# Shaping a Nanobody Interface Against a Hexapeptide Repeat Transferase

The target was a hexapeptide repeat transferase from Bacillota, or possibly one domain of it: MPGVLGVIGIVGTGGHAKVVVDIFNRRGRGGFVFFDSNPPSIDRSYFHGPVHYDSPENLSSFIHLVEGWHVAIGDPAQRKNKLEQIMGMGAKLLSAIHDGSIIADDAIIGDGTAIMAGAVINPCTNIGRGCIINTAAGVDHDCQISDYVNIGPGCRLAGGVHIGKLTNLGLGAVVIPGIRIGRNCIIGAGAAVIFDIPDNSVAVGVPARIIKTKSNP

The starting binder was a nanobody: QVQLVESGGGMVQPGGSLRLSCAASGFSVSDYVMHWVRRAPGKGPEWVSTIDDDEGDTSYADSVEGRFTISRDNAKNTLYLQMNSLKPEDTALYYCAKYNRKSGGTSELYWGQGTQVTVSS

Computed backbone of the complex, before any changes:
């Protein structure tokens, strides 16, 4: 059912949400309703539109009144939780794709994903639901990026790279061809990943080395 | 054609338990993100729980965490919701739901007809 107000529902009002709002504005999609865990702290000089707490009651009451939804939260686990919540309420998910990105015609982009300015996604690549492909990141051919992955600004993934669910690649990380990085990993800023990384790992450095194992969530 | 059939609802006293079932046909429950959603009288849909399509990770609404458990049986193609320590505020029509994952296509939520759960003294 189309949105009655002709507006987009945005969950989250932090720094990442500013970039998401910019993307929608650039594509002629003005008009927003915001949902945040602490509405009084929202930057009203930037975010224009009604603001509500992100309680289940508020989300439910707007689920069919808006044209579509985007969860603009940087943290992968928090983003996943909010996406699951509104998906279960019947939300239509919108991807936020900057008009300055270059995406191959056959690339697959999952619902609710954000793709920032200068990002390049090459052929035969699959990007999951609720991902962030950040500013100027390069994702080459035949990559498999799972749901809720963050590819940080300036990252460079070579061909055939696989990234597991909830993994966060820090600013400027690079990954050589054919590497598999597991789920729920943190790859440090500027890291050079030249070996596969198992699930639940924190890896940093040039070349990247595992420095910590995370608890399974 | 996709079908979802919920069952297992009924009347129960506070503190009681029920197990809801959702028999699926036309697709495999292991291939999709599956949800339980409830709708109390006069209210909109409320998300209850999710089970992921790959490793079966589960998530719960705050109001039910620790009391409800989502699971699936891939051989029977059936989704379950075990509800323990039921409260009157859990009274609702419970639906299982399948979310269309296809990239490039229109996102759609498929619902069953629901099964009624009534918690009262």
């Amino acid at each position: 059912m189309p949105g009655v107000l002709g507006v987009i529902g945005i969950v989250g009002t932090g720094g990442h949400a500013k970039v998401v709002v910019d993307i929608f504005n650039r594509r002629g999609r003005g008009g927003f309703v915001f949902f945040d865990s602490n509405p009084p702290s929202i930057d009203r000089s930037y975010f224009h539109g009604p603001v509500h707490y992100d309680s289940p009651e508020n989300l439910s009451s707007f689920i069919h009144l808006v044209e579509g939804w985007h969860v603009a939260i940087g943290d992968p686990a928090q983003r996943k939780n909010k996406l699951e919540q509104i998906m279960g309420m019947g939300a239509k998910l919108l991807s936020a794709i900057h008009d300055g990105s270059i995406i191959a015609d056959d690339a697959i982009i999952g619902d609710g994903t954000a793709i920032m300015a200068g990002a390049v996604i090459n052929p035969c690549t699959n990007i999951g639901r609720g991902c962030i492909i950040n500013t100027a990141a390069g994702v080459d051919h035949d990559c498999q990026i799972s749901d809720y992955v963050n590819i940080g600004p300036g990252c460079r993934l070579a061909g055939g790279v696989h990234i597991g669910k909830l993994t966060n690649l820090g600013l400027g990380a690079v990954v050589i061809p054919g590497i598999r990085i597991g789920r729920n990993c943190i790859i440090g800023a500027g890291a050079a990943v030249i070996f596969d990384i198992p699930d639940n790992s924190v890896a940093v450095g040039v070349p990247a080395r595992i420095i910590k194992t995370k608890s399974n969530p | 054609q996709v079908q979802l059939v919920e069952s297992g609802g009924g009347m129960v006293q506070p503190g009681g338990s029920l197990r809801l079932s959702c028999a699926a046909s036309g697709f495999s429950v292991s291939d999709y993100v599956m949800h339980w959603v409830r709708r109390a009288p006069g209210k909109g849909p409320e998300w209850v729980s999710t089970i992921d399509d790959d490793e079966g990770d589960t998530s719960y609404a705050d109001s039910v965490e620790g009391r409800f458990t989502i699971s699936r049986d891939n051989a029977k193609n059936t989704l379950y919701l075990q509800m323990n320590s039921l409260k009157p505020e859990d009274t609702a029509l419970y639906y299982c739901a399948k979310y269309n994952r296809k990239s490039g296509g229109t996102s759609e939520l498929y619902w069953g007809q629901g099964t009624q759960v009534t918690v009262s003294s």

The site combined the target's helical face around Lys80 to Met89 with loops bearing Ala91, Asp111, Arg129, Asp147, Lys165 and Arg183. The nanobody met it with framework residues and its three binding loops, CDR1 to CDR3. All mutations were in the binder, and numbering runs sequentially along each chain, not by an antibody scheme. Nothing here was measured; every structure and outcome is a prediction.

## Round 1: D53Y

Asp53 in CDR2 formed a salt bridge with target Lys165 but lay near the like-charged target Asp147. The D53Y variant was predicted to be less able to bind. No reliable model of the complex emerged, but the lost attraction may have outweighed any relief from repulsion. The starting design remained the current lead.

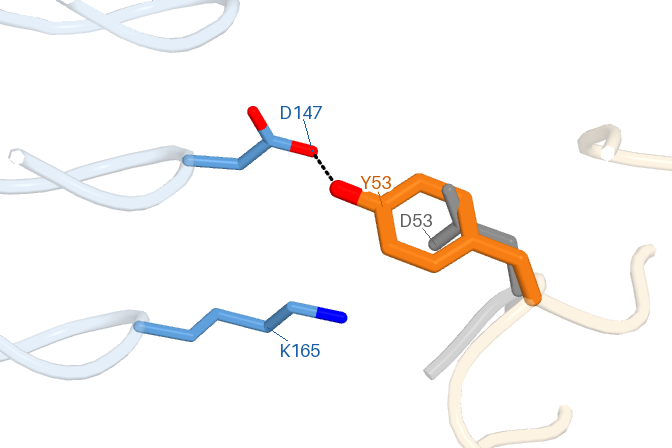
D53Y beside target Asp147 and Lys165, with the old side chain gray, the new one orange and target residues blue. These views use one predicted model apiece and draw its polar contacts as dashes; some don't hold up in repeat predictions, and the text doesn't count them.

## Round 2: T50R and R101W

Thr50 in CDR2 rested against target Glu84, and Arg101 in CDR3 grazed target Arg129. According to the prediction, the pair made the binder far worse at holding the target. Its placement was uncertain, and neither enlarged side chain could be singled out.

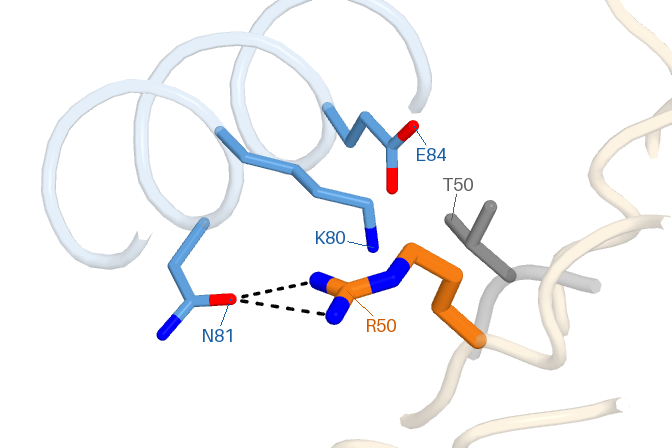
T50R with target Lys80, Asn81 and Glu84.

## Round 3: S103R

Ser103 in CDR3 just brushed target Ile108. The computed outcome of S103R was no real change in binding. Arginine hydrogen-bonded to the backbone of target Ala107, perhaps gaining only enough to pay for restraining a flexible side chain. The mutation was not kept.

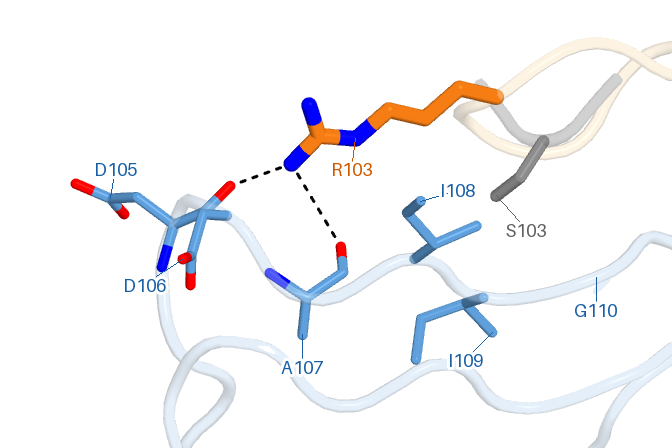
S103R alongside target residues Asp105 to Gly110.

## Round 4: Y99W and N100T

In CDR3, Tyr99 lay against target Met87, Leu93 and Arg129 and hydrogen-bonded to the backbone of target Ala91, while Asn100 skimmed target Asp111 and Arg129. In this variant, the predicted interaction was weakened. No dependable structure resulted. Tryptophan is bulkier and lacks tyrosine's hydroxyl, although N100T may also have contributed.

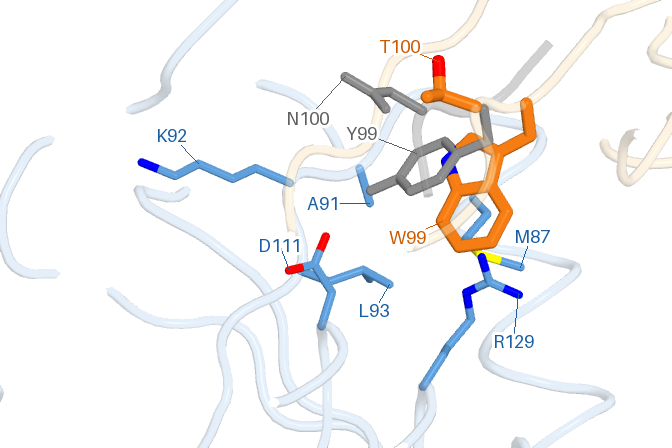
Y99W and N100T among target Met87, Ala91, Leu93, Asp111 and Arg129.

## Round 5: D57Y

Asp57 in CDR2 made a salt bridge with target Arg183. Introducing D57Y gave looser predicted binding. The new contacts could not be established, but a neutral ring presumably could not replace the charge pairing.

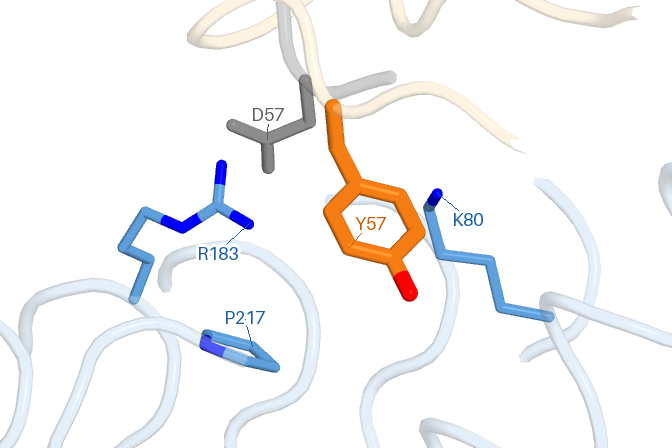
D57Y with target Lys80, Arg183 and Pro217.

## Round 6: Y99R and S103R

Tyr99 spanned target Met87, Ala91, Leu93 and Arg129, whereas Ser103 scarcely reached target Ile108. The double mutation was expected to leave the binder less able to bind. The binding geometry was unresolved. Since S103R alone had been neutral, Y99R was the likelier cause, plausibly because it traded aromatic packing for a positive charge near target Arg129.

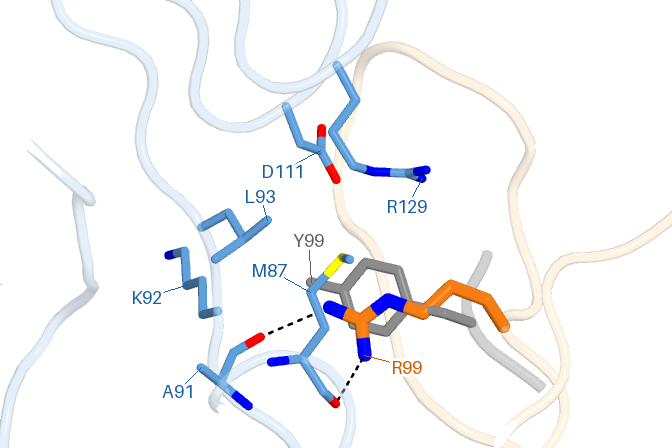
Y99R among target Met87, Ala91, Leu93 and Arg129.

## Round 7: D52S

Asp52 in CDR2 formed salt bridges with target Lys80 and Lys165, close to the acidic target Glu84. By the prediction, D52S made the binder far worse at holding the target. No trustworthy arrangement was found. A carboxylate shared by two lysines was probably worth much more than the nearby repulsion cost.

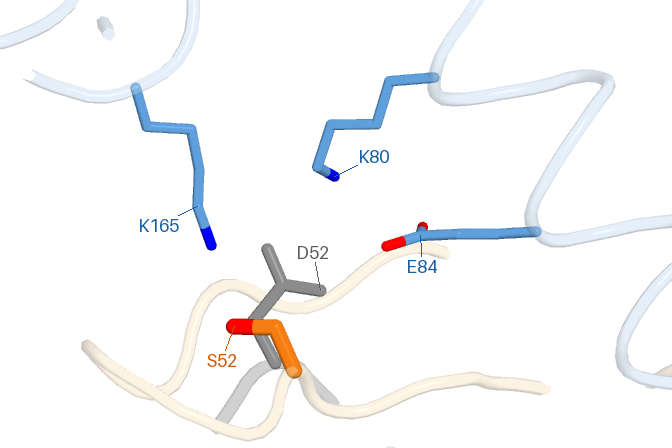
D52S with target Lys80, Glu84 and Lys165.

## Round 8: V33Y and S103R

Val33 in CDR1 lightly touched target Met87 and Arg129, as Ser103 did target Ile108. The modelled outcome was essentially unchanged binding.

Tyr33 hydrogen-bonded to target Asp147 and Lys165 and leaned on target Tyr148, while Arg103 met target Ile108. The binder also shifted, gaining CDR3 contacts with target Lys92 and Asp111. However, its His35 left target Met87 and Gly88, and its Glu55 lost a salt bridge to target Arg183. Gains and losses apparently cancelled, and the current lead stood.

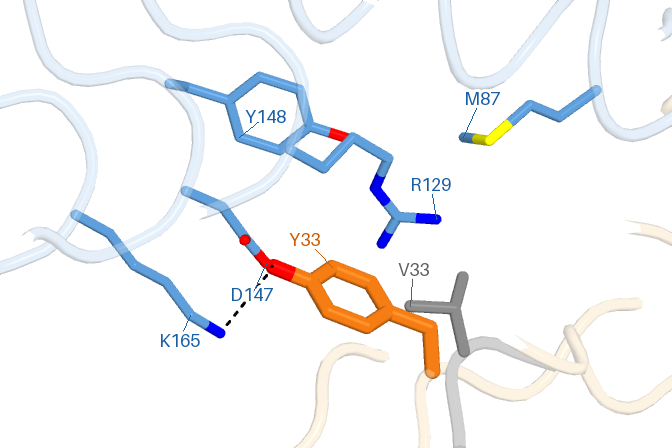
V33Y with target Met87, Arg129, Asp147, Tyr148 and Lys165.

## Round 9: D52N and R101Y

Asp52 paired with target Lys80 and Lys165, and Arg101 made glancing contact with target Arg129. In this variant, the computed interaction was greatly weakened. The complex could not be modelled reliably. Asparagine keeps aspartate's shape without its charge, so the result fitted a need for an acid here, though R101Y could have shared responsibility.

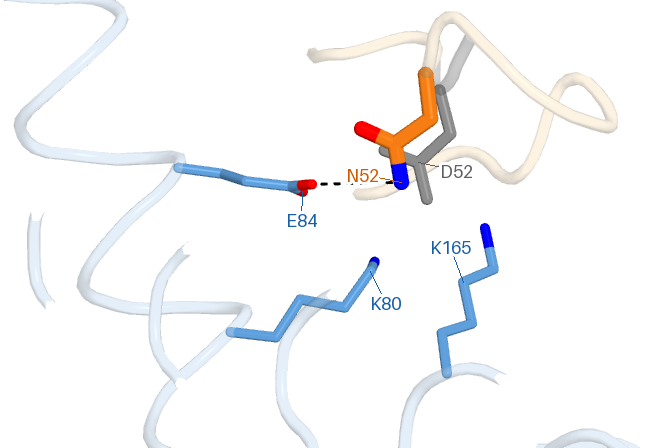
D52N with target Lys80, Glu84 and Lys165.

## Round 10: E55L and S107N

Glu55 in CDR2 lay along target Arg183 in a salt bridge, and Ser107 in CDR3 hydrogen-bonded to target Asp111. With both mutations introduced, predicted binding held steady. Leu55 still touched target Arg183, while Asn107 contacted target Lys92 and bonded to the target backbone at Ala91 and Leu93. The old bonds may have been dispensable, or the new ones may have compensated. Neither mutation was retained.

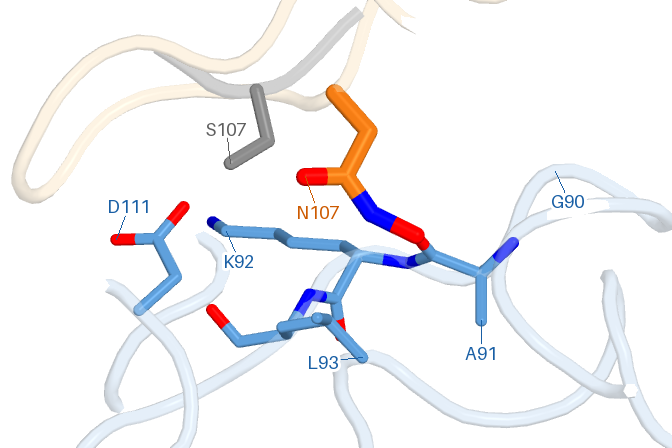
S107N beside target Gly90 to Leu93 and Asp111.

## Round 11: L109Y

Leu109 in CDR3 sat against target Gly90. The L109Y variant was predicted to be far better able to bind, and it became the current lead. Tyr109 covered target Met87, Gly90 and Ala91 and hydrogen-bonded to that alanine's backbone. Glycine leaves the main chain accessible, which probably suited a flat ring tipped with a hydroxyl.

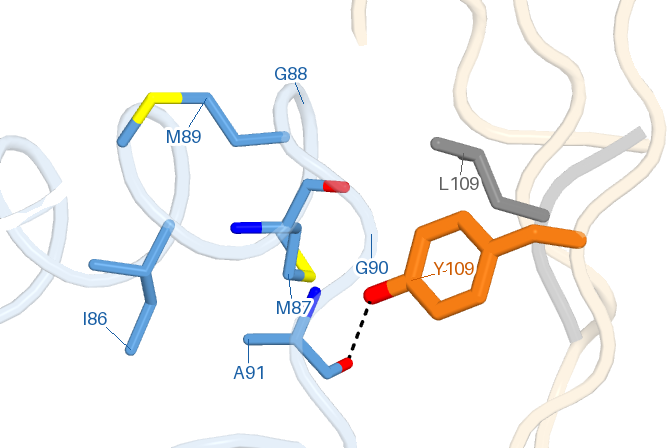
L109Y against target residues Ile86 to Ala91.

## Round 12: T50K and Y99N

In the current lead, Thr50 touched target Glu84, while Tyr99 contacted target Met87 and hydrogen-bonded to target Asp111. According to the prediction, these mutations left the binder far worse at holding the target. Its position was uncertain. Crowding by lysine, loss of the aromatic ring, or both could have been responsible.

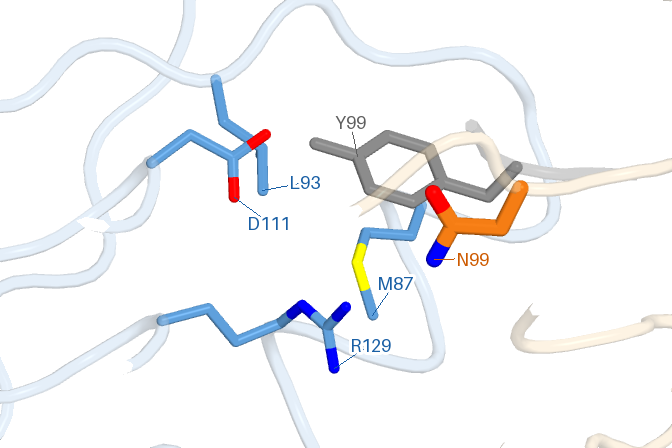
Y99N, overlaid on the earlier design's pose, with target Met87, Leu93, Asp111 and Arg129.

## Round 13: E55G and T106E

Glu55 formed a salt bridge with target Arg183, and Thr106 in CDR3 had no lasting target contact. The predicted outcome was a gain in binding, and both mutations entered the current lead.

Gly55 only grazed target Arg183, and Glu106 found no stable partner, but binder Asp54 gained packing and a backbone hydrogen bond with target Lys165. Glycine's flexibility may have let CDR2 settle, although its effect was not separated from that of T106E.

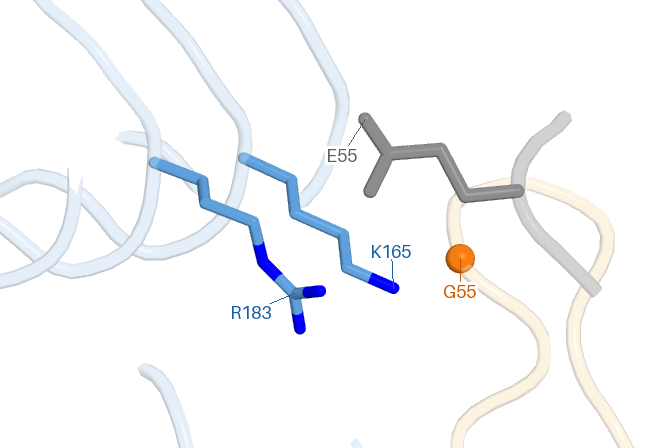
E55G with target Lys165 and Arg183.

## Round 14: H35V and R101Y

His35 in CDR1 pressed against target Glu84, Met87 and Gly88, while Arg101 lay near the similarly charged target Arg129. In this variant, the modelled interaction was much weakened. No credible structure emerged. Valine may have been too short to reach the helix, but harm from Tyr101 was also possible.

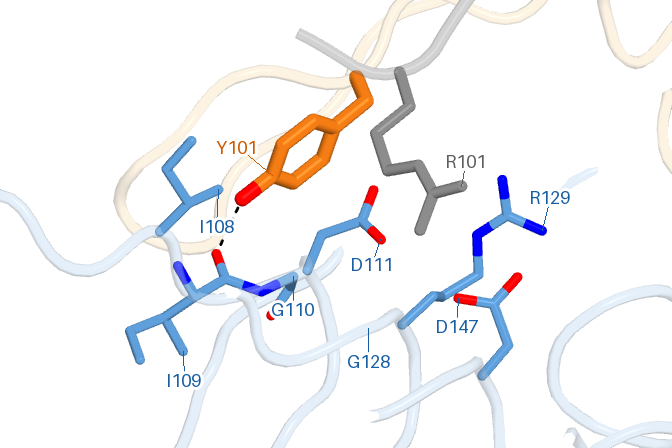
R101Y near target Ile108 to Asp111, Arg129 and Asp147.

## Round 15: S59N and N100P

Ser59 in CDR2 hydrogen-bonded to target Glu84, and Asn100 now had no persistent target contact. Introducing the pair gave much tighter predicted binding, and the variant became the current lead.

Asn59 bonded to both Asn81 and Glu84 of the target, and the Pro100 backbone bonded to target Arg129, which binder Lys102 now also touched. Binder Tyr99 gave up target Asp111 and regained target Ala91 and Leu93, while binder Tyr109 lost target Met87. The amide's longer reach and a proline-stiffened CDR3 may both have helped, but neither was tested alone.

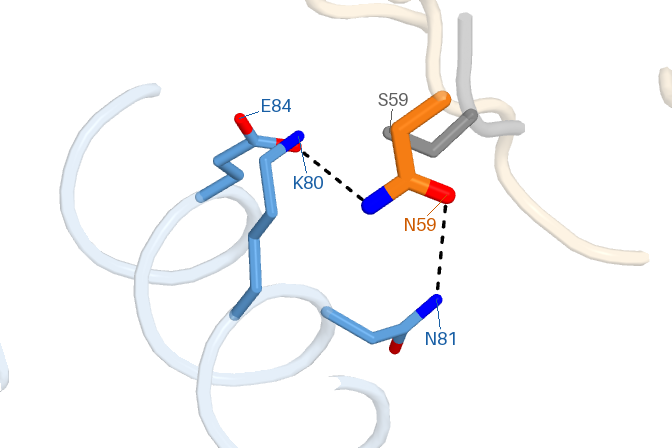
S59N with target Lys80, Asn81 and Glu84.

## Round 16: H35S and Y99M

His35 rested on target Met87 and Gly88, and Tyr99 engaged target Met87, Ala91, Leu93 and Arg129. The variant was expected to be far less able to bind.

Ser35 hardly reached target Gly88, and Met99 touched only target Met87 and Gly88, without tyrosine's hydrogen bond. Neighbouring contacts rearranged, with binder Val33 leaving target Met87 and binder Tyr109 returning to it. These adjustments apparently could not replace the two rings.

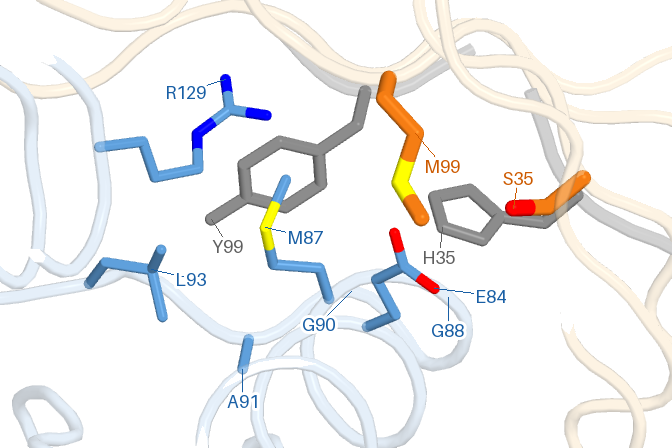
Y99M and H35S among target Met87, Gly88, Ala91, Leu93 and Arg129.

## Round 17: T50H and N59H

Thr50 sat against target Glu84, and Asn59 hydrogen-bonded to target Asn81 and Glu84. In the prediction, the pair made the binder far worse at holding the target. The new contacts were uncertain, but two rings may have crowded the same stretch of helix.

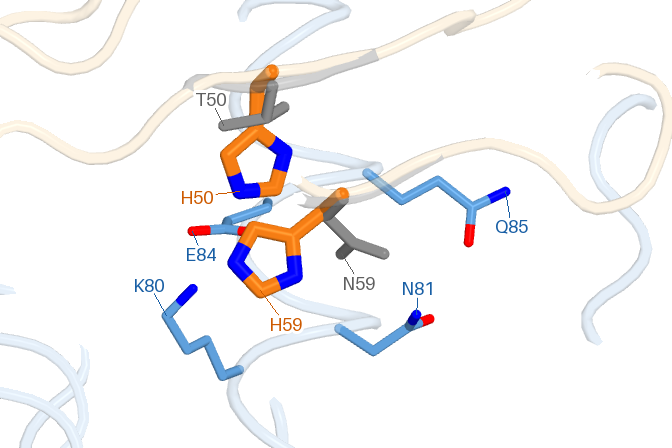
N59H and T50H, overlaid on the earlier design's pose, with target Lys80, Asn81, Glu84 and Gln85.

## The final design and what the target favors

The best design came from round 15 and carried E55G, S59N, N100P, T106E and L109Y. It had a confidently modelled interface and was predicted to bind far better than the start.

Its sequence was: QVQLVESGGGMVQPGGSLRLSCAASGFSVSDYVMHWVRRAPGKGPEWVSTIDDDGGDTNYADSVEGRFTISRDNAKNTLYLQMNSLKPEDTALYYCAKYPRKSGGESEYYWGQGTQVTVSS

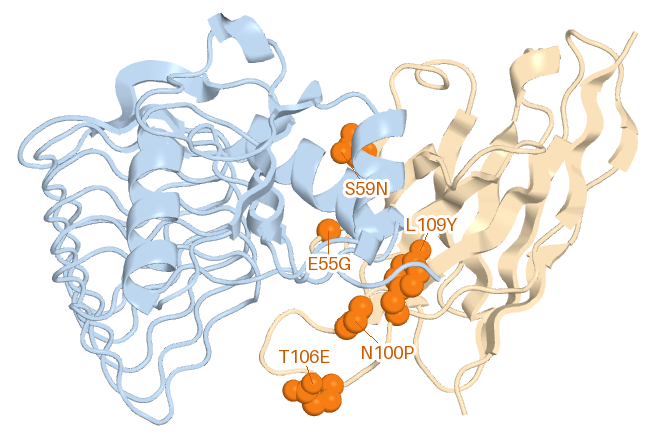
The whole final complex, with the target pale blue, the binder pale orange and side chains that differ from the start as orange spheres.

The predictions favored an acidic CDR2 facing target Lys80, Lys165 and Arg183. Binder Asp52 appeared most important, followed by Asp53 and Asp57, whereas Glu55 could be spared.

Over the target's Met87 to Leu93 segment, they favored rings, with tyrosines at binder positions 99 and 109 combining packing with hydrogen bonds to the target backbone, probably supported by His35. Framework Pro45 and Trp47 also contacted the target but were never varied. Binder Asn59 with Pro100, and Gly55 with Glu106, were favored as pairs.

The predictions argued against neutralizing binder Asp52 or replacing Asp53 or Asp57 with tyrosine. Less certainly, because the mutations came in pairs, they argued against enlarging Thr50, shrinking His35, replacing Tyr99 or making position 101 aromatic. Extra contacts from binder positions 33, 103 and 107 brought no net predicted gain in the variants tried.